# Side-chain swaps in a minibinder against a MerR family regulator

The target is a MerR family transcriptional regulator from Alphaproteobacteria.

Target sequence: MIAWQDFLVRARLDAGVLEAWIEAGWLAPQAELGGRGFSEPDLARACLIRDLREDLGVNDEGIPVVLGLLDQVHGLRLALQRLAALLRTLPEPVRRDAIAALREGRAFPGGTS

Starting binder sequence: SGADSVFETAREFEEIEEGMKADLRLFVEVDGSSPEDKRNARRVARFIVRYFASLKEDFEDEPDDAAEIVIEIIESFAEGIAEAFDELLTAN

Predicted structure:
Amino acid sequence: MIAWQDFLVRARLDAGVLEAWIEAGWLAPQAELGGRGFSEPDLARACLIRDLREDLGVNDEGIPVVLGLLDQVHGLRLALQRLAALLRTLPEPVRRDAIAALREGRAFPGGTS
Amino acid sequence: SGADSVFETAREFEEIEEGMKADLRLFVEVDGSSPEDKRNARRVARFIVRYFASLKEDFEDEPDDAAEIVIEIIESFAEGIAEAFDELLTAN
Repeated sequence: MIAWQDFLVRARLDAGVLEAWIEAGWLAPQAELGGRGFSEPDLARACLIRDLREDLGVNDEGIPVVLGLLDQVHGLRLALQRLAALLRTLPEPVRRDAIAALREGRAFPGGTS
Repeated sequence: SGADSVFETAREFEEIEEGMKADLRLFVEVDGSSPEDKRNARRVARFIVRYFASLKEDFEDEPDDAAEIVIEIIESFAEGIAEAFDELLTAN
């Protein structure tokens, strides 16, 4: 757990900026340290926000949209892992047909009778 | 059935994909309106596309036919997102 002052130093933020980001909902302090503690993932997120603003020039309205897009990629990762695992459970002829359908961009409506 | 579960999962992926496309439109709308903002949005788009394309690494170590189709899906989606960004940022 990272204390407030250490977090400011490590993220290279002043307190006013950090408070604004918390109010905007871009970061959320952990419950520890009286609600002023942060995790290592929180630090990585703060550094990402800083880089998006300073290096990539994303304005304040765009920041939550980019953060949301990156969060959605984690959901896609899980869905792709499930898809591969499910395909591996199928008998080879059924798996072959399912793969062909996925390549054509169609979903079968449930198996044939 | 097993195949039903595959297509249900593929539909879940498509729903997430459509949500991401909507969010891409929102991003361009809020951050891509000026020439400077559009240049920055393109850099962000490339970052997002690379980040998604890197998911292939989860499936490359000993690919089977299941890993192959997933890699194809990732590549097709990454290309589609890149094209969607380019169209949105080039409009007008």

Every structure and every effect on binding described here is a computed prediction, not a measurement.

## The arginine-rich edge and the target's Asn59 loop

Do the binder swaps p.Gly19Asn and p.Asp65Gln compromise recognition of the target?

No, predicted recognition is unaffected. Asn19, like glycine, hardly reaches the target's Gln72. Gln65 trades a salt bridge to target Arg95 for a hydrogen bond and leaves target Ile99, while binder Glu68 pairs with target Arg103, perhaps compensating. Only swaps from an improving trial carry forward, so the start remains the running best.

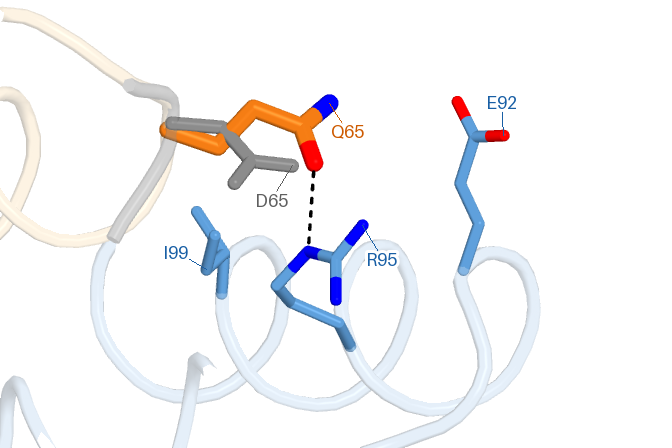
The p.Asp65Gln swap, with the old side chain gray, the new one orange, and target Glu92, Arg95 and Ile99 blue. In every panel, a dashed line is a polar contact in that particular model; only those that persist from model to model count as bonds in the text.

Should I prioritize p.Arg43Lys with p.Ile69Glu when choosing which binders to make?

No particular reason; predicted binding is unchanged. Lys43 stays against target Leu56 and hydrogen-bonds to its backbone. Glu69 keeps isoleucine's contacts with target Ile99 and Leu102 and forms salt bridges to Arg103 and Arg106. The cost of partly burying a charge may cancel that gain.

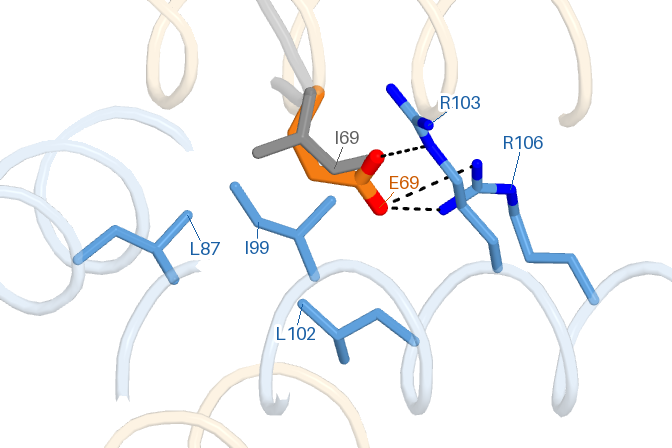
The p.Ile69Glu swap among target Ile99, Leu102, Arg103 and Arg106.

Please excuse the basic question, but what do p.Phe13Val and p.Asp31Gln do to affinity for the target?

They raise predicted affinity, and both enter the running best. Val13 keeps the ring's contacts with target Leu76 and Leu80 and adds Ala79. Asp31 already engages target Val58 and Asn59, and Gln31 also hydrogen-bonds to the backbone of Gly57. A longer side chain that can donate hydrogen bonds may suit this loop, though the trial cannot assign credit to either swap.

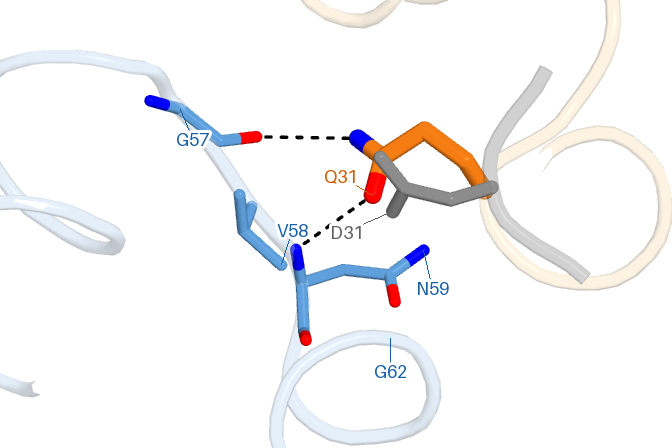
The p.Asp31Gln swap beside target Gly57, Val58 and Asn59.

## The target's leucine-rich helix and its flanks

Do p.Thr9Val and p.Leu55Asn compromise recognition of the target?

No, modelled recognition holds steady. Val9 adds target Ala79 and Leu86 to threonine's contacts with Arg82 and Leu83. The polar Asn55 lets go of target Val73 and Leu76, keeping only Arg77. Hydrophobic contact gained in one place may offset that lost in the other.

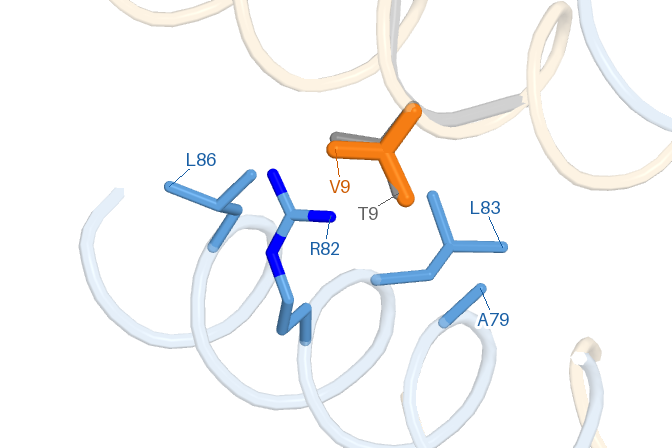
The p.Thr9Val swap against target Ala79, Arg82, Leu83 and Leu86.

Should I prioritize a binder carrying p.Glu14Ala and p.Val70Ile?

Not especially; computed binding is about the same. Glu14 only grazes target Arg106, so alanine has little to lose. Ile70 meets the same target residues as valine, Leu80, Leu83 and Ala84, so its extra carbon finds no new partner.

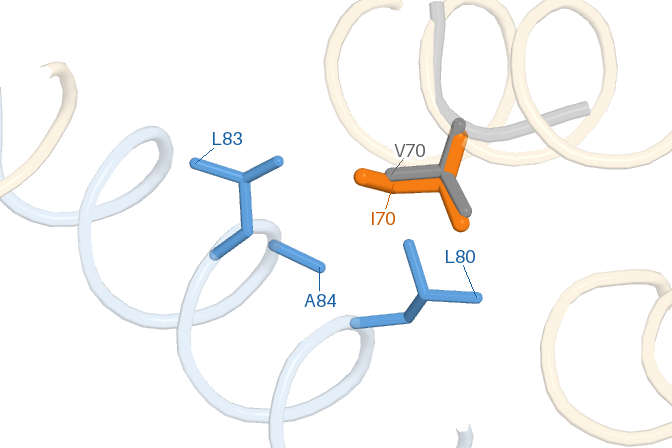
The p.Val70Ile swap facing target Leu80, Leu83 and Ala84.

What do p.Ser5Tyr and p.Val13Ile do to affinity?

They leave predicted affinity alone. Tyr5 rests on target Leu86, just as the much smaller serine does. Ile13 adds target Leu83 to valine's contacts, suggesting room for either branched side chain, but the running best keeps Val13.

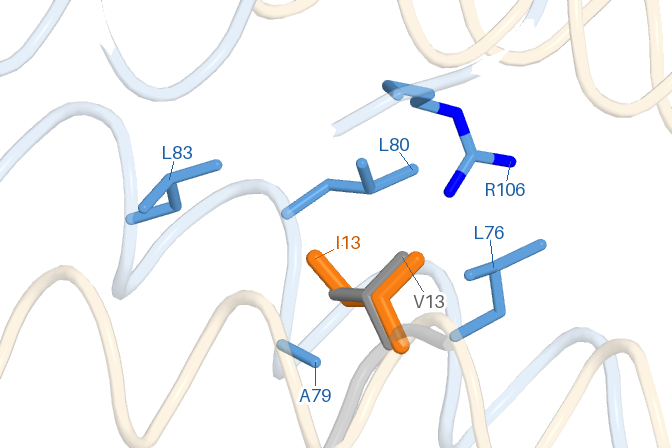
The p.Val13Ile swap among target Leu76, Ala79, Leu80 and Leu83.

Is recognition compromised by p.Gly19Thr and p.Glu62Asp?

No, it is predicted to be unaffected. Thr19 supplies a side chain that reaches target Gln72, while the shorter Asp62 loses glutamate's salt bridge to target Arg88. Binder Glu17 also parts from target Arg106, so these ion pairs may contribute little, or the new packing may compensate.

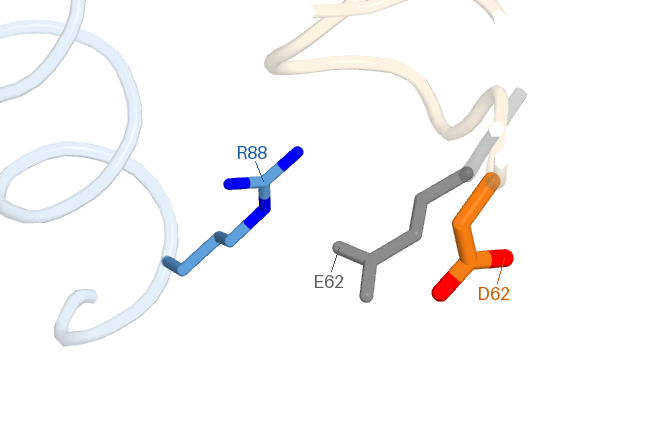
The p.Glu62Asp swap near target Arg88.

Should p.Val6Leu with p.Glu14Asp move up my list?

There is no particular reason; expected binding is unchanged. Leu6 keeps target Leu87 and exchanges Leu86 for Leu83, one hydrophobic partner for another. Asp14 turns a marginal contact with target Arg106 into a salt bridge, which may be worth little where water competes for the charges.

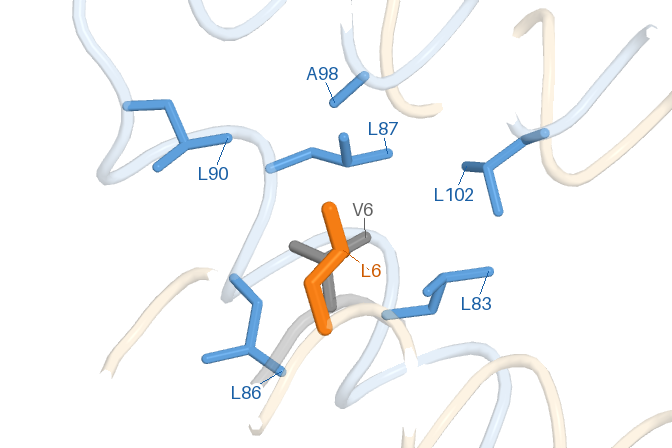
The p.Val6Leu swap among target Leu83, Leu86 and Leu87.

Forgive a simple question, but how do p.Glu17Gln and p.Leu24Trp affect affinity?

They leave computed affinity about where it is. Neutral Gln17 loses the salt bridge to target Arg106, and Trp24, despite its size, makes less contact with target Leu69 than leucine does. Binder Val44 and Ile48 now meet target Val66 and Leu69 respectively, possibly making up the difference.

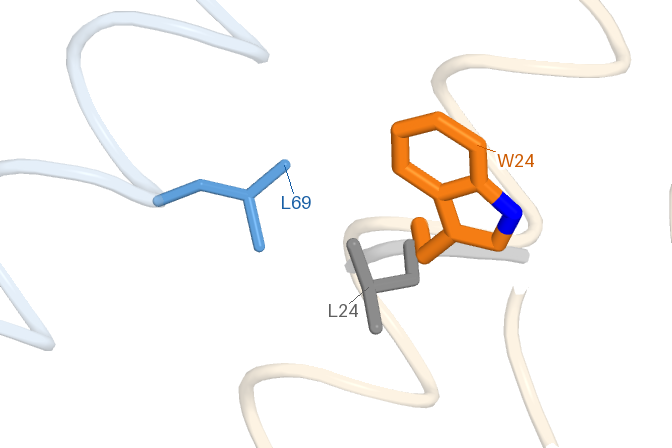
The p.Leu24Trp swap beside target Leu69.

Do p.Leu24Ile and p.Arg43Phe compromise recognition?

No, predicted recognition is much the same. Ile24 preserves the hydrophobic contact with target Leu69. Phe43 cannot reproduce arginine's hydrogen bond to the backbone of target Asp55 and only brushes Leu56, which suggests that Arg43 is not essential.

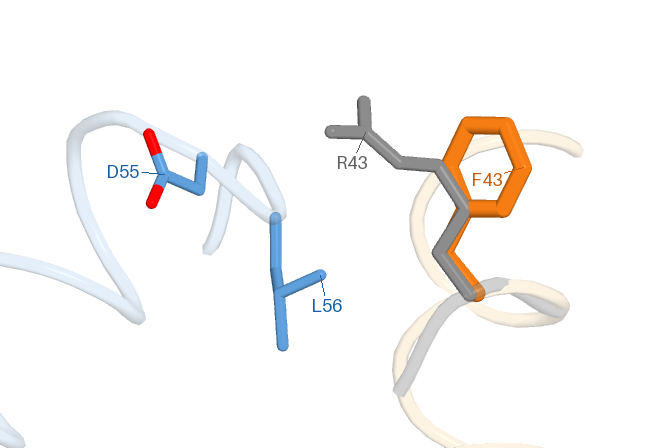
The p.Arg43Phe swap near target Asp55 and Leu56.

Should I give priority to p.Ala3Met with p.Ala67Leu?

Nothing calls for it; modelled binding is unchanged. Both alanines lie almost out of reach, whereas Met3 meets target Val94 and Ala98 and Leu67 lies against target Arg88. Losses elsewhere, including binder Glu62's salt bridge to that arginine, may balance these gains.

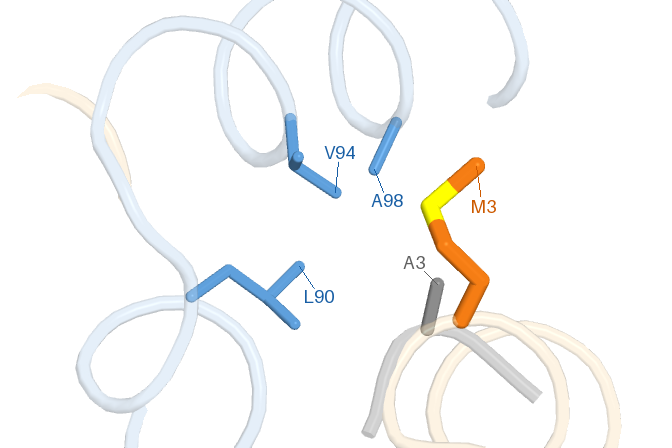
The p.Ala3Met swap near target Leu90, Val94 and Ala98.

What happens to affinity with p.Glu62Val and p.Glu72His?

It is predicted to stay level. Val62 gives up the salt bridge to target Arg88, and His72 gives up both the bridge to target Arg103 and contact with Phe108. Binder Phe7 picks up that ring instead. Neither glutamate appears indispensable.

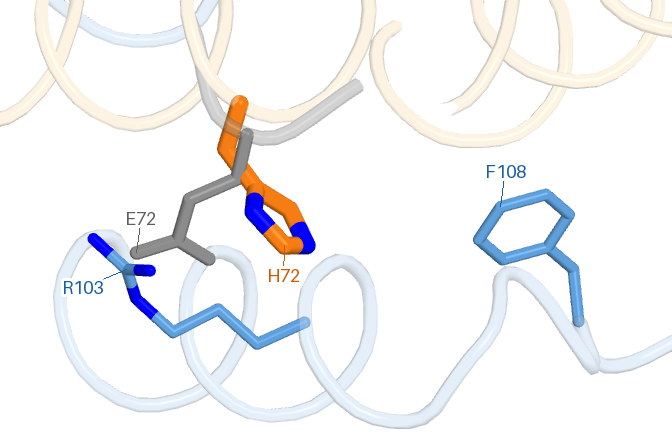
The p.Glu72His swap beside target Arg103 and Phe108.

Does combining p.Asp23Ser with p.Leu55Asp compromise recognition?

No, computed recognition is unaffected. Ser23 keeps aspartate's contact with target Leu69 and its hydrogen bond to Gln72. The binder's new Asp55 loses leucine's contacts with target Val73 and Leu76 but forms a salt bridge to Arg77, plausibly an even trade.

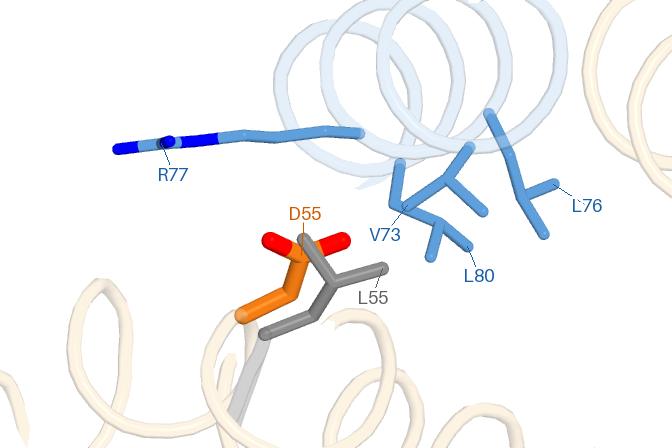
The p.Leu55Asp swap facing target Val73, Leu76 and Arg77.

## Where the target's last helices meet its tail

Should I prioritize p.Val6Trp with p.Val70Asp?

No particular reason; predicted binding hardly moves. Trp6 reaches target Ala98 and Leu102, but binder Phe7 loses those same partners, so one ring seems to replace another. Asp70 keeps target Leu80 and loses Leu83 and Ala84. The contacts do not explain why a charge is tolerated on so hydrophobic a patch.

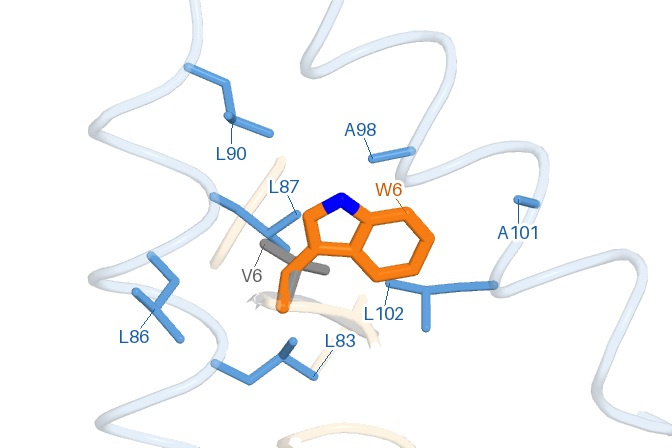
The p.Val6Trp swap among target Leu83, Leu87, Ala98 and Leu102.

Please excuse another basic question: what do p.Glu68His and p.Ile73Met do to affinity?

They leave expected affinity alone. His68 loses the salt bridge to target Arg103 and finds no lasting partner. The longer, flexible Met73 keeps target Arg106 and reaches Leu83, perhaps offsetting that loss.

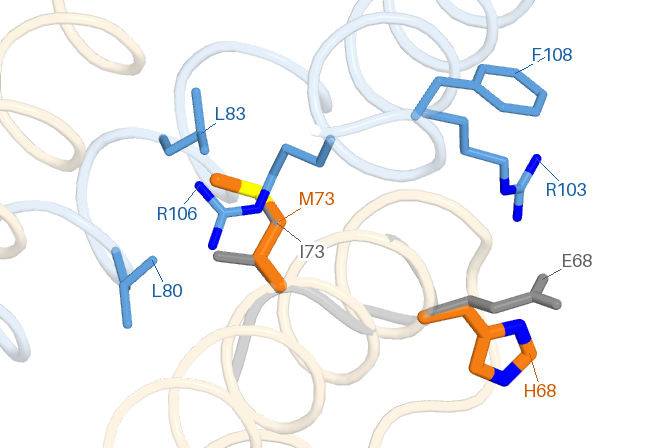
The p.Ile73Met and p.Glu68His swaps with target Leu83, Arg103 and Arg106.

Do p.Val6Ser and p.Glu62Arg compromise recognition of the target?

No, predicted recognition survives. Small, polar Ser6 only skims target Leu86 and Leu87, which valine sits against. Arg62 replaces the salt bridge to target Arg88 with a close approach of like charges. Both changes look unfavorable, and the contacts do not explain the tie.

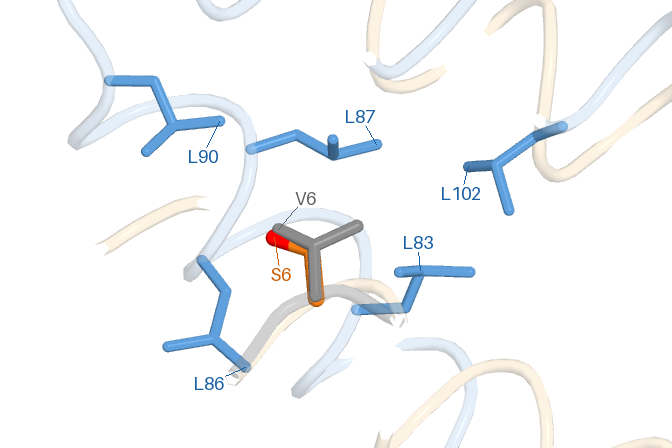
The p.Val6Ser swap near target Leu83, Leu86, Leu87 and Leu90.

Is a binder with p.Phe7Asn and p.Glu72Trp worth making first?

Not particularly; computed binding is unchanged. Asn7 leaves phenylalanine's patch of target Ala98, Ala101 and Leu102 for Ala107 and Phe108, hydrogen-bonding to the latter's backbone. Trp72 lies against target Arg103 without the former salt bridge. New contacts with the target's tail may compensate.

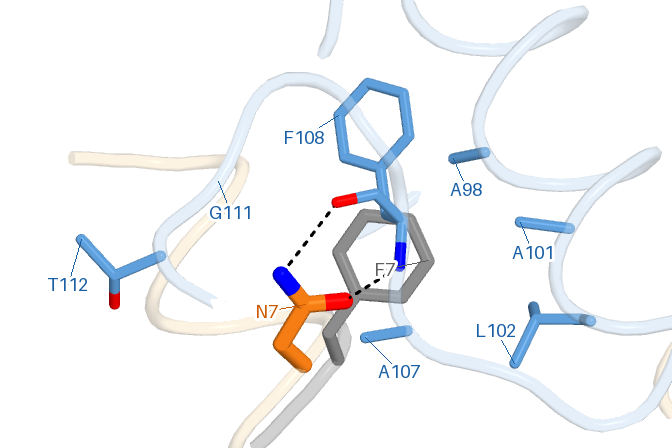
The p.Phe7Asn swap with target Ala98, Leu102, Ala107 and Phe108.

## From the target's Val73 back to its Asn59 loop

What do p.Tyr51Gln and p.Phe52Ile do to affinity for the target?

They raise predicted affinity, and both join the running best. Gln51 keeps tyrosine's contact with target Leu70 but loses Val73, and Ile52 scarcely reaches target Val73 and Leu76, where phenylalanine rests. Binder Ile48 gains target Leu70 and binder Val6 gains target Leu102, although binder Val13 loses target Ala79 and Leu80. Removing the bulky rings may let the helices settle differently, but the contacts do not clearly explain the gain, and neither swap is tested alone.

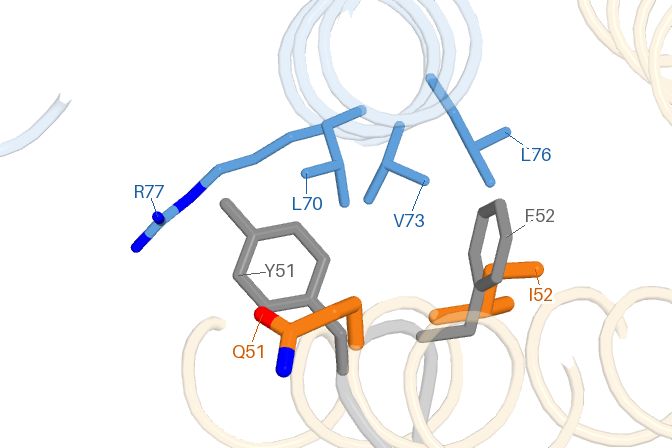
The p.Tyr51Gln and p.Phe52Ile swaps facing target Leu70, Val73, Leu76 and Arg77.

Do p.Ser5Val and p.Gln31Ser compromise recognition?

No, modelled recognition is unaffected, and the running best stands. Val5 meets target Leu86 as serine does. The short Ser31 loses glutamine's hydrogen bonds to target Gly57 and Asn59 and its contact with Val58. That this costs nothing evident is a reason not to credit Gln31 alone for the earlier improvement.

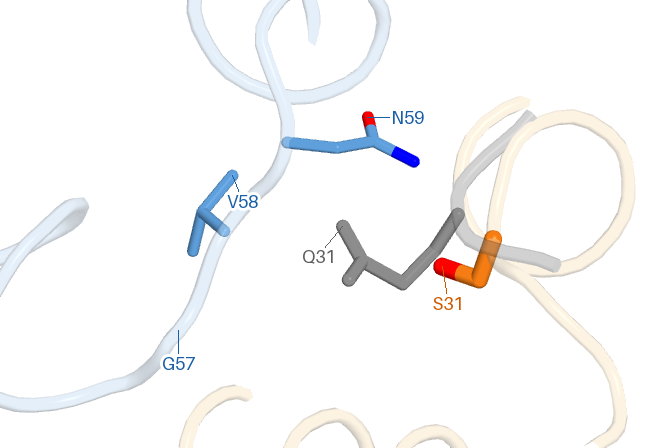
The p.Gln31Ser swap beside target Gly57, Val58 and Asn59.

## The whole interface

The best design overall carries p.Phe13Val, p.Asp31Gln, p.Tyr51Gln and p.Phe52Ile, and is predicted to bind far better than the start.

Final binder sequence: SGADSVFETAREVEEIEEGMKADLRLFVEVQGSSPEDKRNARRVARFIVRQIASLKEDFEDEPDDAAEIVIEIIESFAEGIAEAFDELLTAN

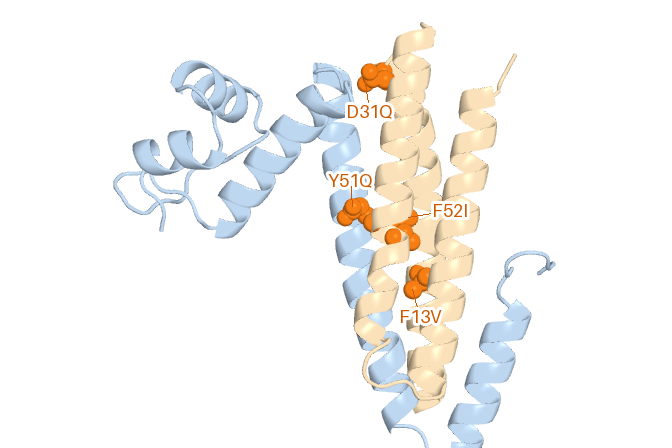
The final complex, with the target pale blue, the binder pale orange, and side chains that differ from the start as orange spheres.

What does this target want from a binder?

The predictions favor a long hydrophobic face along the target's leucine-rich helix. Binder Val6, Val13, Ile16, Met20, Leu55, Phe59 and Val70 line it, while Phe7 and Ile69 meet target Leu102, Phe27 covers target Val65 and Val66, and Phe47 lies against target Leu56 and Leu70. Moderate size seems best near target Val73 and Leu76, since both improving trials remove aromatic rings there. The favored binder residues are valine or isoleucine at 13, glutamine at 51 together with isoleucine at 52, and a neutral polar residue, glutamine or serine, at 31.

Around that face, binder Glu12, Glu17, Asp58, Asp64, Asp65, Glu68 and Glu72 pair with target arginines, though the bridges tested appear dispensable. No trial clearly lowers predicted binding, and every swap comes paired with another, so advice on what to avoid is tentative. The predictions lean against restoring Phe13 with Asp31, or Tyr51 with Phe52, and they give no reason to add bulk or salt bridges at the rim merely to gain contacts.